Student: The target is the acyl-coenzyme A thioesterase THEM4: MSPQERGLRTLRAVSDDSAGSSAPARSHDPMCMACGPANPNSLGVSVWFEGERVHGEVRLDERHSGAPGYAHGGAIAAIMDDLLGQVLIPLDRPAVTATITVDFRGPALLGRTLTLEGWCEKIDGRKLHMRGEIRDGDALVAEARALFIHVDVSHWEASGQPLPESWQGWGGEVRDA

The starting binder is: SLEEDRRYYRRRLAQVEALAERRPELALASFESMREYYRRQLRIAERLDLPGSARALREFIRKLEAEVAEWERR

Co-folded model of the target and the binder:
């Protein structure tokens, strides 16, 4: 058994090996503004994996208002960016957001449980073409297309902050598995 | 494995305990946030029929409830 067990796989729950490809997500950063478990100001995004597809849900309240009863479009965009970043976990590829385009298709109502879905549509060299959708029941609230660019994990060392242990071995090494 | 989940949750708890030591004025809110987040994760694990993950989450949530109660008394 190799040290590779400590890589991005630590971001998926592992107790239920017989459950196939489904797994609740583990936190990638306790203070993430979108999904951080220890951040009382987080948007409260929760996600889980089914294969290489990410699913999630969020319920916004008056702290996230953009108009009375409506979520701020910027909050929706932040949720989408976090959702699409979570797709990197099953892909095992570190990447940064190069562009994200969010099309707002319907009202994002406060107090509703909105459902999220994200996936990588196409990989072209270092380019990861991402798609995301946010729904209120069957109604499409927003959709996104994004370009993420694969990078080495050392990319984030420029901040001077130590990288989390769960990021060690993330996609930047071709391993003899 | 259940033990791998338990190790992950112990490490996560230690991170927030360290934050609480440095910034005690944020401790209660952070533990309340963790409790709510992991309650959502438990509901997800139950919906996905993942009994091992659900068991590990129930154990961790009990620890978070104790942390919240402890910080409420301060």
């Amino acid at each position: 058994m190799s040290p590779q067990e400590r890589g991005l796989r630590t971001l998926r729950a592992v107790s239920d090996d017989s459950a196939g490809s489904s797994a609740p997500a583990r936190s990638h950063d306790p203070m993430c503004m979108a999904c951080g478990p220890a951040n009382p100001n987080s948007l409260g995004v929760s996600v889980w994996f089914e294969g290489e597809r990410v699913h999630g849900e969020v319920r916004l309240d008056e702290r996230h208002s953009g108009a009375p009863g409506y979520a701020h479009g910027g909050a929706i965009a932040a949720i989408m960016d976090d959702l699409l970043g979570q797709v990197l976990i099953p892909l095992d590829r570190p990447a940064v957001t190069a562009t994200i385009t969010v099309d707002f298709r319907g009202p994002a109502l406060l107090g509703r449980t909105l459902t999220l879905e994200g996936w990588c549509e196409k990989i072209d060299g270092r380019k990861l073409h991402m798609r995301g959708e946010i729904r209120d029941g069957d109604a499409l609230v927003a959709e996104a297309r994004a370009l993420f660019i694969h990078v080495d994990v050392s990319h984030w060392e420029a901040s001077g902050q130590p990288l989390p242990e769960s990021w060690q071995g993330w996609g930047g090494e071709v391993r003899d598995a | 494995s259940l033990e791998e989940d338990r190790r992950y949750y112990r490490r996560r708890l230690a991170q927030v305990e360290a934050l609480a030591e440095r910034r005690p004025e944020l401790a209660l809110a952070s533990f309340e946030s963790m409790r709510e987040y992991y309650r959502r994760q438990l509901r997800i694990a139950e919906r996905l029929d993942l009994p091992g993950s659900a068991r590990a989450l129930r154990e961790f949530i009990r620890k978070l409830e104790a942390e919240v109660a402890e910080w409420e008394r301060r």

Tutor: Every structure and binding outcome here comes from computation, not from experiment.

Student: What happens with Ser33→Met, Tyr37→Leu and Pro51→Asn?

Tutor: This mutant ranks far worse. In the starting binder, Ser33 hydrogen-bonds to the backbone of target Pro37 and Asn39, and Tyr37 packs against that proline. Methionine may be too long for this spot, but the mutant cannot be placed reliably, so the cause is uncertain.

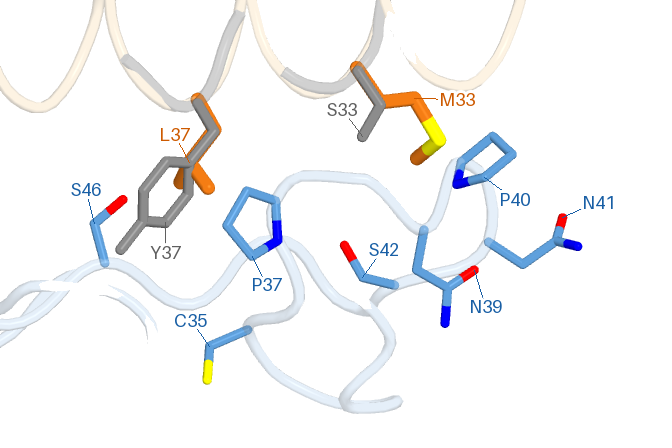
Ser33→Met and Tyr37→Leu are overlaid on the earlier pose near target Pro37 and Asn39, with old side chains gray, new ones orange and target residues blue. Here and below, any dashes link polar atoms that lie close in one sampled model; the text counts only contacts that most of the models share.

Student: And Arg12→His, Ala29→Tyr and Leu48→Asp?

Tutor: Predicted affinity decreases sharply, and no convincing complex emerges. Binder Arg12 bonded to the backbone of target Ser27, while Ala29 and Leu48 lay against target Pro40 and Trp48, respectively. Crowding the proline or putting charge beside the tryptophan could each be costly.

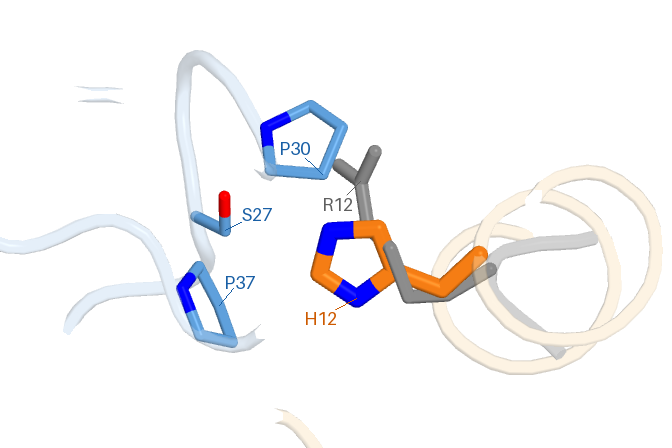
Arg12→His is overlaid on the earlier pose near target Ser27 and Pro30.

Student: What about Met34→Phe with Arg40→Asn?

Tutor: The pair is predicted to be strongly deleterious, with no dependable pose. Binder Met34 packed on target Pro37 and Ala38, where a rigid ring may fit poorly. Asparagine may also be too short to keep Arg40's hydrogen bond to target Ser46.

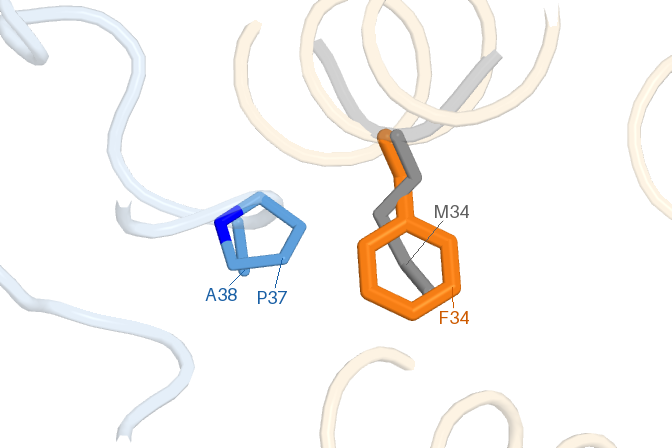
Met34→Phe is shown beside target Pro37 and Ala38.

Student: How do Gln15→Glu and Ser33→Thr fare?

Tutor: They are predicted to improve binding, and this mutant becomes the baseline. Binder Thr33, in the second helix, gives up serine's hydrogen bonds but packs on target Asn39 and Pro40, which its extra methyl group may suit. Position 15 only grazes target Pro30 either way, and neither change can be credited alone.

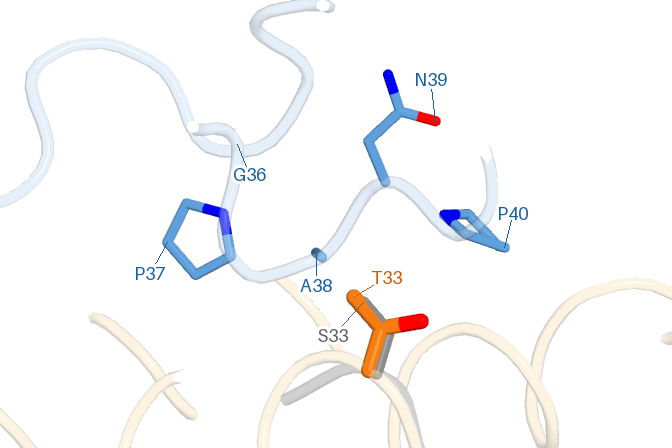
Ser33→Thr is shown beside target Asn39 and Pro40.

Student: Next, Ser30→Asp and Leu48→Glu?

Tutor: The mutant scores far below the baseline, and its placement is uncertain. Binder Ser30 bonded to the backbone of target Ala38, and Leu48 touched target Trp48 and Glu50. An acid at 48 plausibly repels that glutamate.

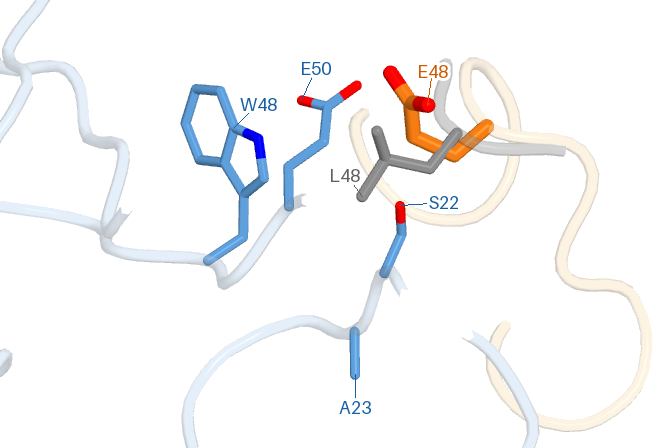
Leu48→Glu is overlaid on the earlier pose near target Trp48 and Glu50.

Student: Asp5→Trp, Tyr37→Met and Ile44→Met?

Tutor: These are predicted to impair binding severely, leaving no trustworthy pose. Tryptophan cannot replace binder Asp5's salt bridge to target Arg26. Flexible methionines may also pack less well than Tyr37 did on target Pro37, or Ile44 on target Pro24 and Trp48.

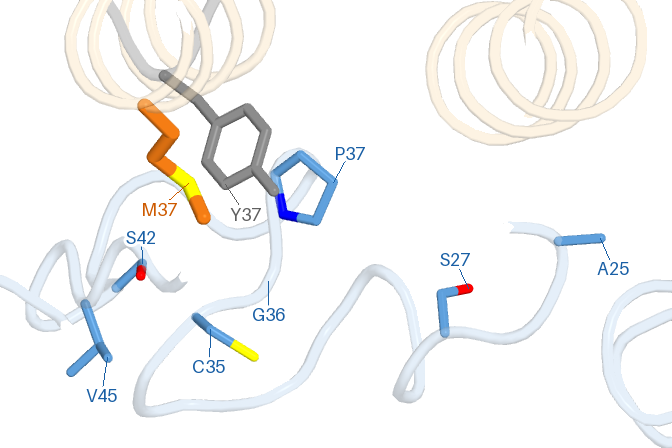
Tyr37→Met is shown near target Cys35 and Pro37.

Student: What do Asp5→Arg and Arg43→Leu do?

Tutor: Predicted affinity falls steeply. Binder position 5 switches its salt bridge from target Arg26 to Asp17, the pose shifts, and binder Gln41 loses its bond to the backbone of target Ala25. Position 43 makes no lasting contact, so the charge reversal is the likelier cause.

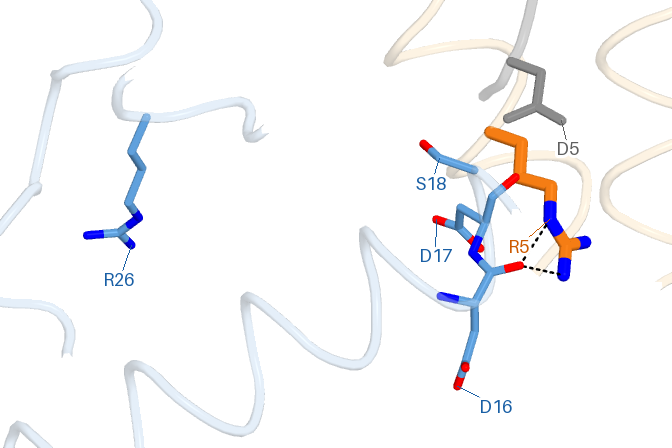
Asp5→Arg is shown with target Asp17 and Arg26.

Student: And Ser30→Glu, Arg40→Met and Gln41→His?

Tutor: That ranks far worse, with no reliable docking. The original side chains all made hydrogen bonds, to target Ala38, Ser46 and Ala25 respectively. Methionine cannot donate one, and histidine has a different reach from glutamine.

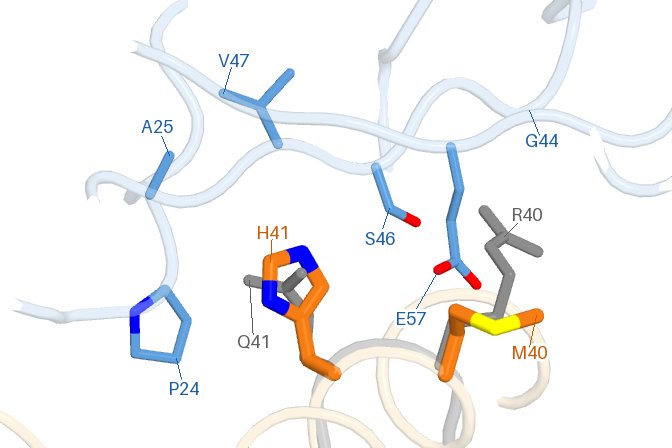
Arg40→Met and Gln41→His are overlaid on the earlier pose near target Ala25 and Ser46.

Student: How about Tyr8→Gln with Ser53→Tyr?

Tutor: The prediction is strongly deleterious. Binder Gln8 keeps the bond to the backbone of target Ser27 but loses tyrosine's packing on Arg26. In the third helix, Tyr53 loses serine's bond to target Asp17. New contacts from the first helix apparently fail to compensate.

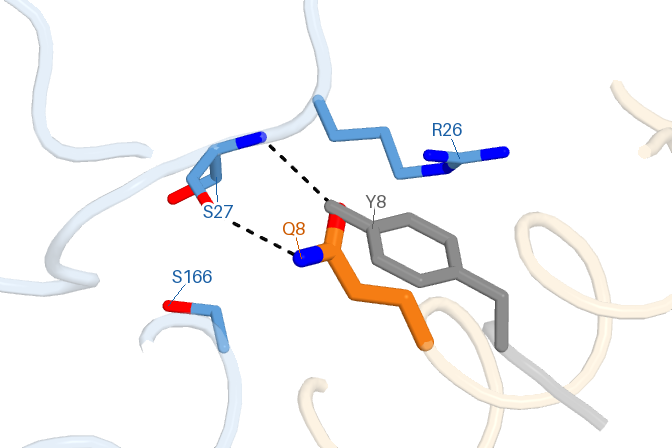
Tyr8→Gln is shown beside target Arg26 and Ser27.

Student: Tyr37→Ala and Arg43→Glu?

Tutor: This scores well below the baseline, a large drop. Binder Ala37 still touches target Pro37, but offers much less surface than a ring. Position 43 stays out of steady contact, while elsewhere Gln41's bond and binder Arg11's salt bridge to target Glu165 disappear.

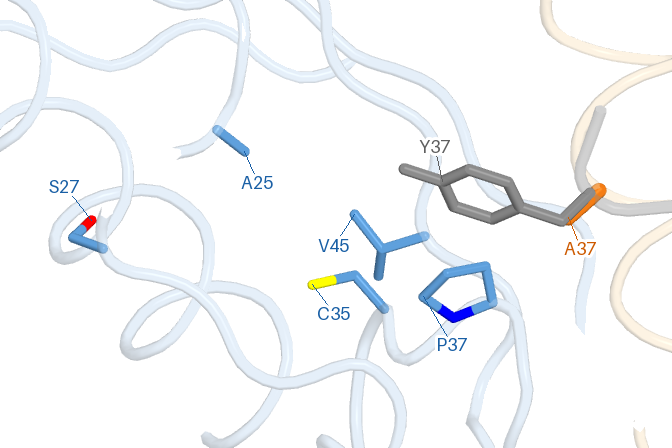
Tyr37→Ala is shown near target Pro37.

Student: What of Tyr8→Leu and Met34→Ile?

Tutor: They are predicted to impair binding greatly, and the pose is unresolved. Leucine lacks the hydroxyl that binder Tyr8 offered target Ser27. Branched isoleucine might disturb the close approach that lets binder residue 34 bond backbone to backbone with target Pro37.

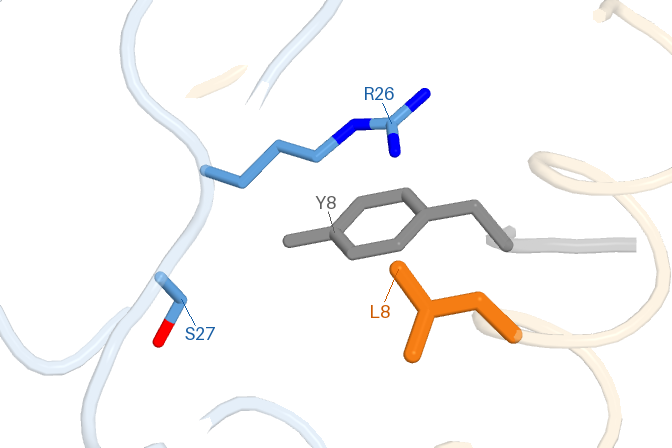
Tyr8→Leu is overlaid on the earlier pose near target Arg26 and Ser27.

Student: And Arg40→Ile with Leu48→Lys?

Tutor: Predicted affinity decreases greatly. Binder Lys48 gains a salt bridge to target Glu50 but stops packing on Trp48, and Ile40 cannot bond to target Ser46. Binder Tyr8 and Gln41 lose their hydrogen bonds too, so one new charge pair seems poor compensation.

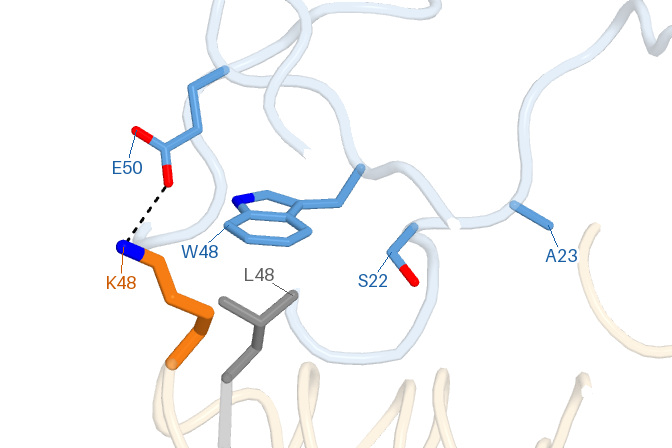
Leu48→Lys is shown beside target Trp48 and Glu50.

Student: What about Glu15→Gln and Glu65→Asp?

Tutor: The mutant ranks worse. Binder Gln15 sits more closely on target Pro30, and position 65 has no steady contact before or after. Binder Arg40 leaves target Gly44, but the contacts don't clearly explain the result.

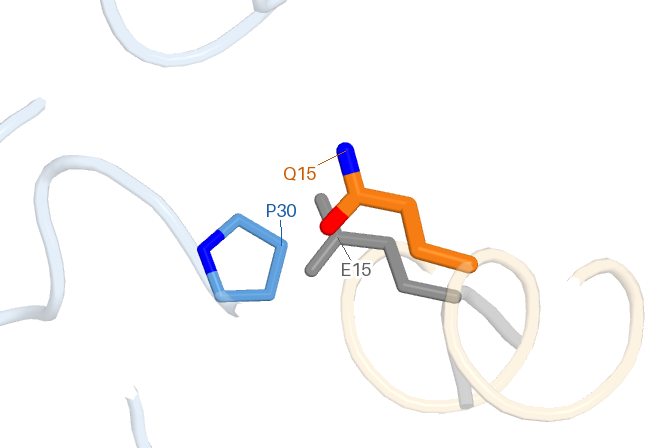
Glu15→Gln is shown beside target Pro30.

Student: Ala29→Val and Gln41→Ile?

Tutor: These score far below the baseline and yield no credible pose. Isoleucine cannot make binder Gln41's hydrogen bond to target Ala25, and valine may be too bulky where Ala29 met target Pro40.

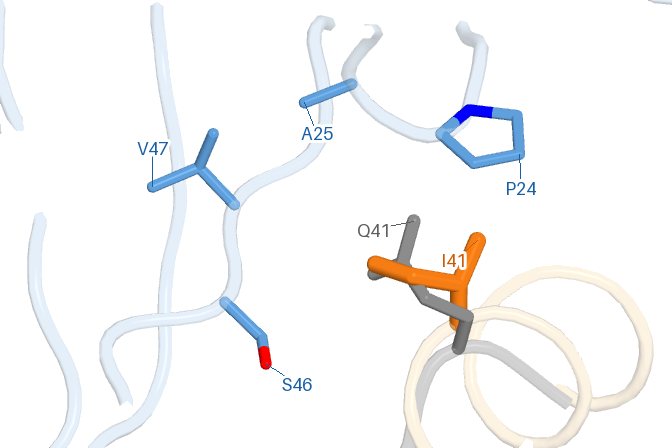
Gln41→Ile is shown near target Pro24 and Ala25.

Student: How do Arg12→Met and Ser30→Met turn out?

Tutor: They are predicted to be beneficial, giving a new baseline. Binder Arg12 only brushed target Glu165, whereas Met12 packs on target Pro30. Met30 trades serine's hydrogen bond for packing on target Ala38 and Pro40, and binder Leu19 now meets target Met31. This proline-rich loop seems to favor nonpolar cover, though the changes aren't separated.

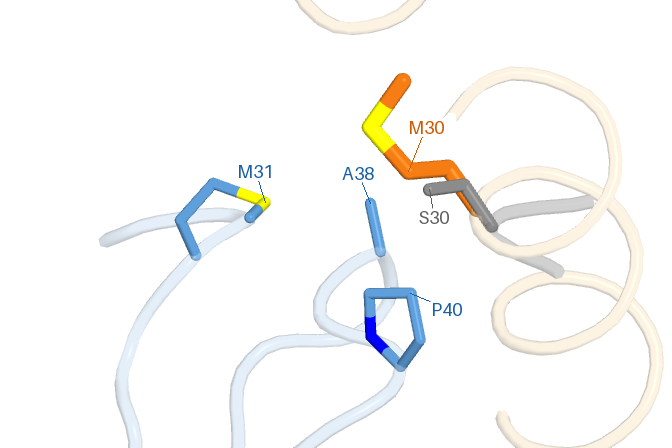
Ser30→Met is shown beside target Ala38 and Pro40.

Student: And Glu4→Ser, Arg11→Gly and Ala18→Glu?

Tutor: Predicted affinity increases, and all three are carried forward. Binder Glu4 hardly reached target Arg26, but Ser4 hydrogen-bonds to it through both backbone and side chain. That may explain the gain, since position 11 only skims the target and 18 has no steady contact, but it isn't tested alone.

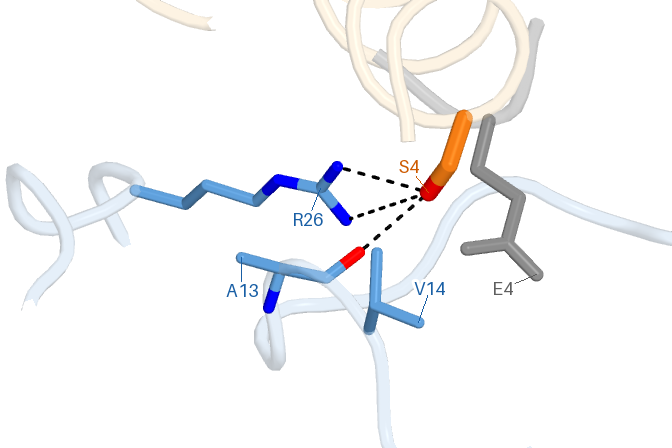
Glu4→Ser is shown near target Val14 and Arg26.

Student: What happens with Thr33→Ala, Arg47→Lys and Leu50→Phe?

Tutor: This ranks worse than the baseline. Binder Ala33 keeps target Ala38 but loses Asn39 and Pro40, and Lys47 loses arginine's salt bridge to target Glu57. Phe50, in a binder loop, extends its packing from target Ser22 to Ala23 and Pro24, apparently not enough to compensate.

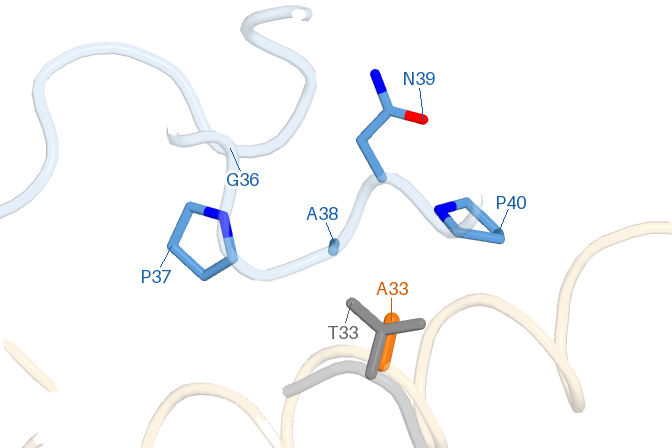
Thr33→Ala is shown beside target Ala38, Asn39 and Pro40.

Student: Which design is best overall?

Tutor: The one carrying Glu4→Ser, Arg11→Gly, Arg12→Met, Gln15→Glu, Ala18→Glu, Ser30→Met and Ser33→Thr. It ranks far above the start, with a confidently predicted interface: SLESDRRYYRGMLAEVEELAERRPELALAMFETMREYYRRQLRIAERLDLPGSARALREFIRKLEAEVAEWERR

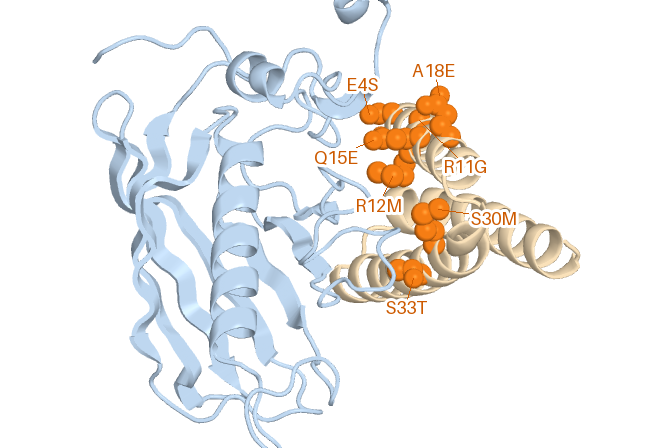
The final complex shows the target in pale blue, the binder in pale orange and changed side chains as orange spheres.

Student: So what does this target want from a binder?

Tutor: The predictions favor mostly nonpolar cover for the target loop from Pro30 to Pro40: binder methionines at 12, 30 and 34, small Ala29, compact Thr33 and aromatic Tyr37. Target Trp48 suits the aliphatic side chains of binder Ile44 and Leu48.

Around that packing, they favor well-placed polar groups. Binder Ser4, Asp5 and Tyr8 engage target Arg26 and Ser27. Binder Arg40, Gln41 and Arg47 pair with target Ser46, Ala25 and Glu57, respectively.

They argue against charge at binder position 48, acids at 30, added bulk at 29, losing the rings at 8 and 37, and replacing Asp5, Arg40 or Gln41. Because every mutant combines changes, each single-position preference remains an inference.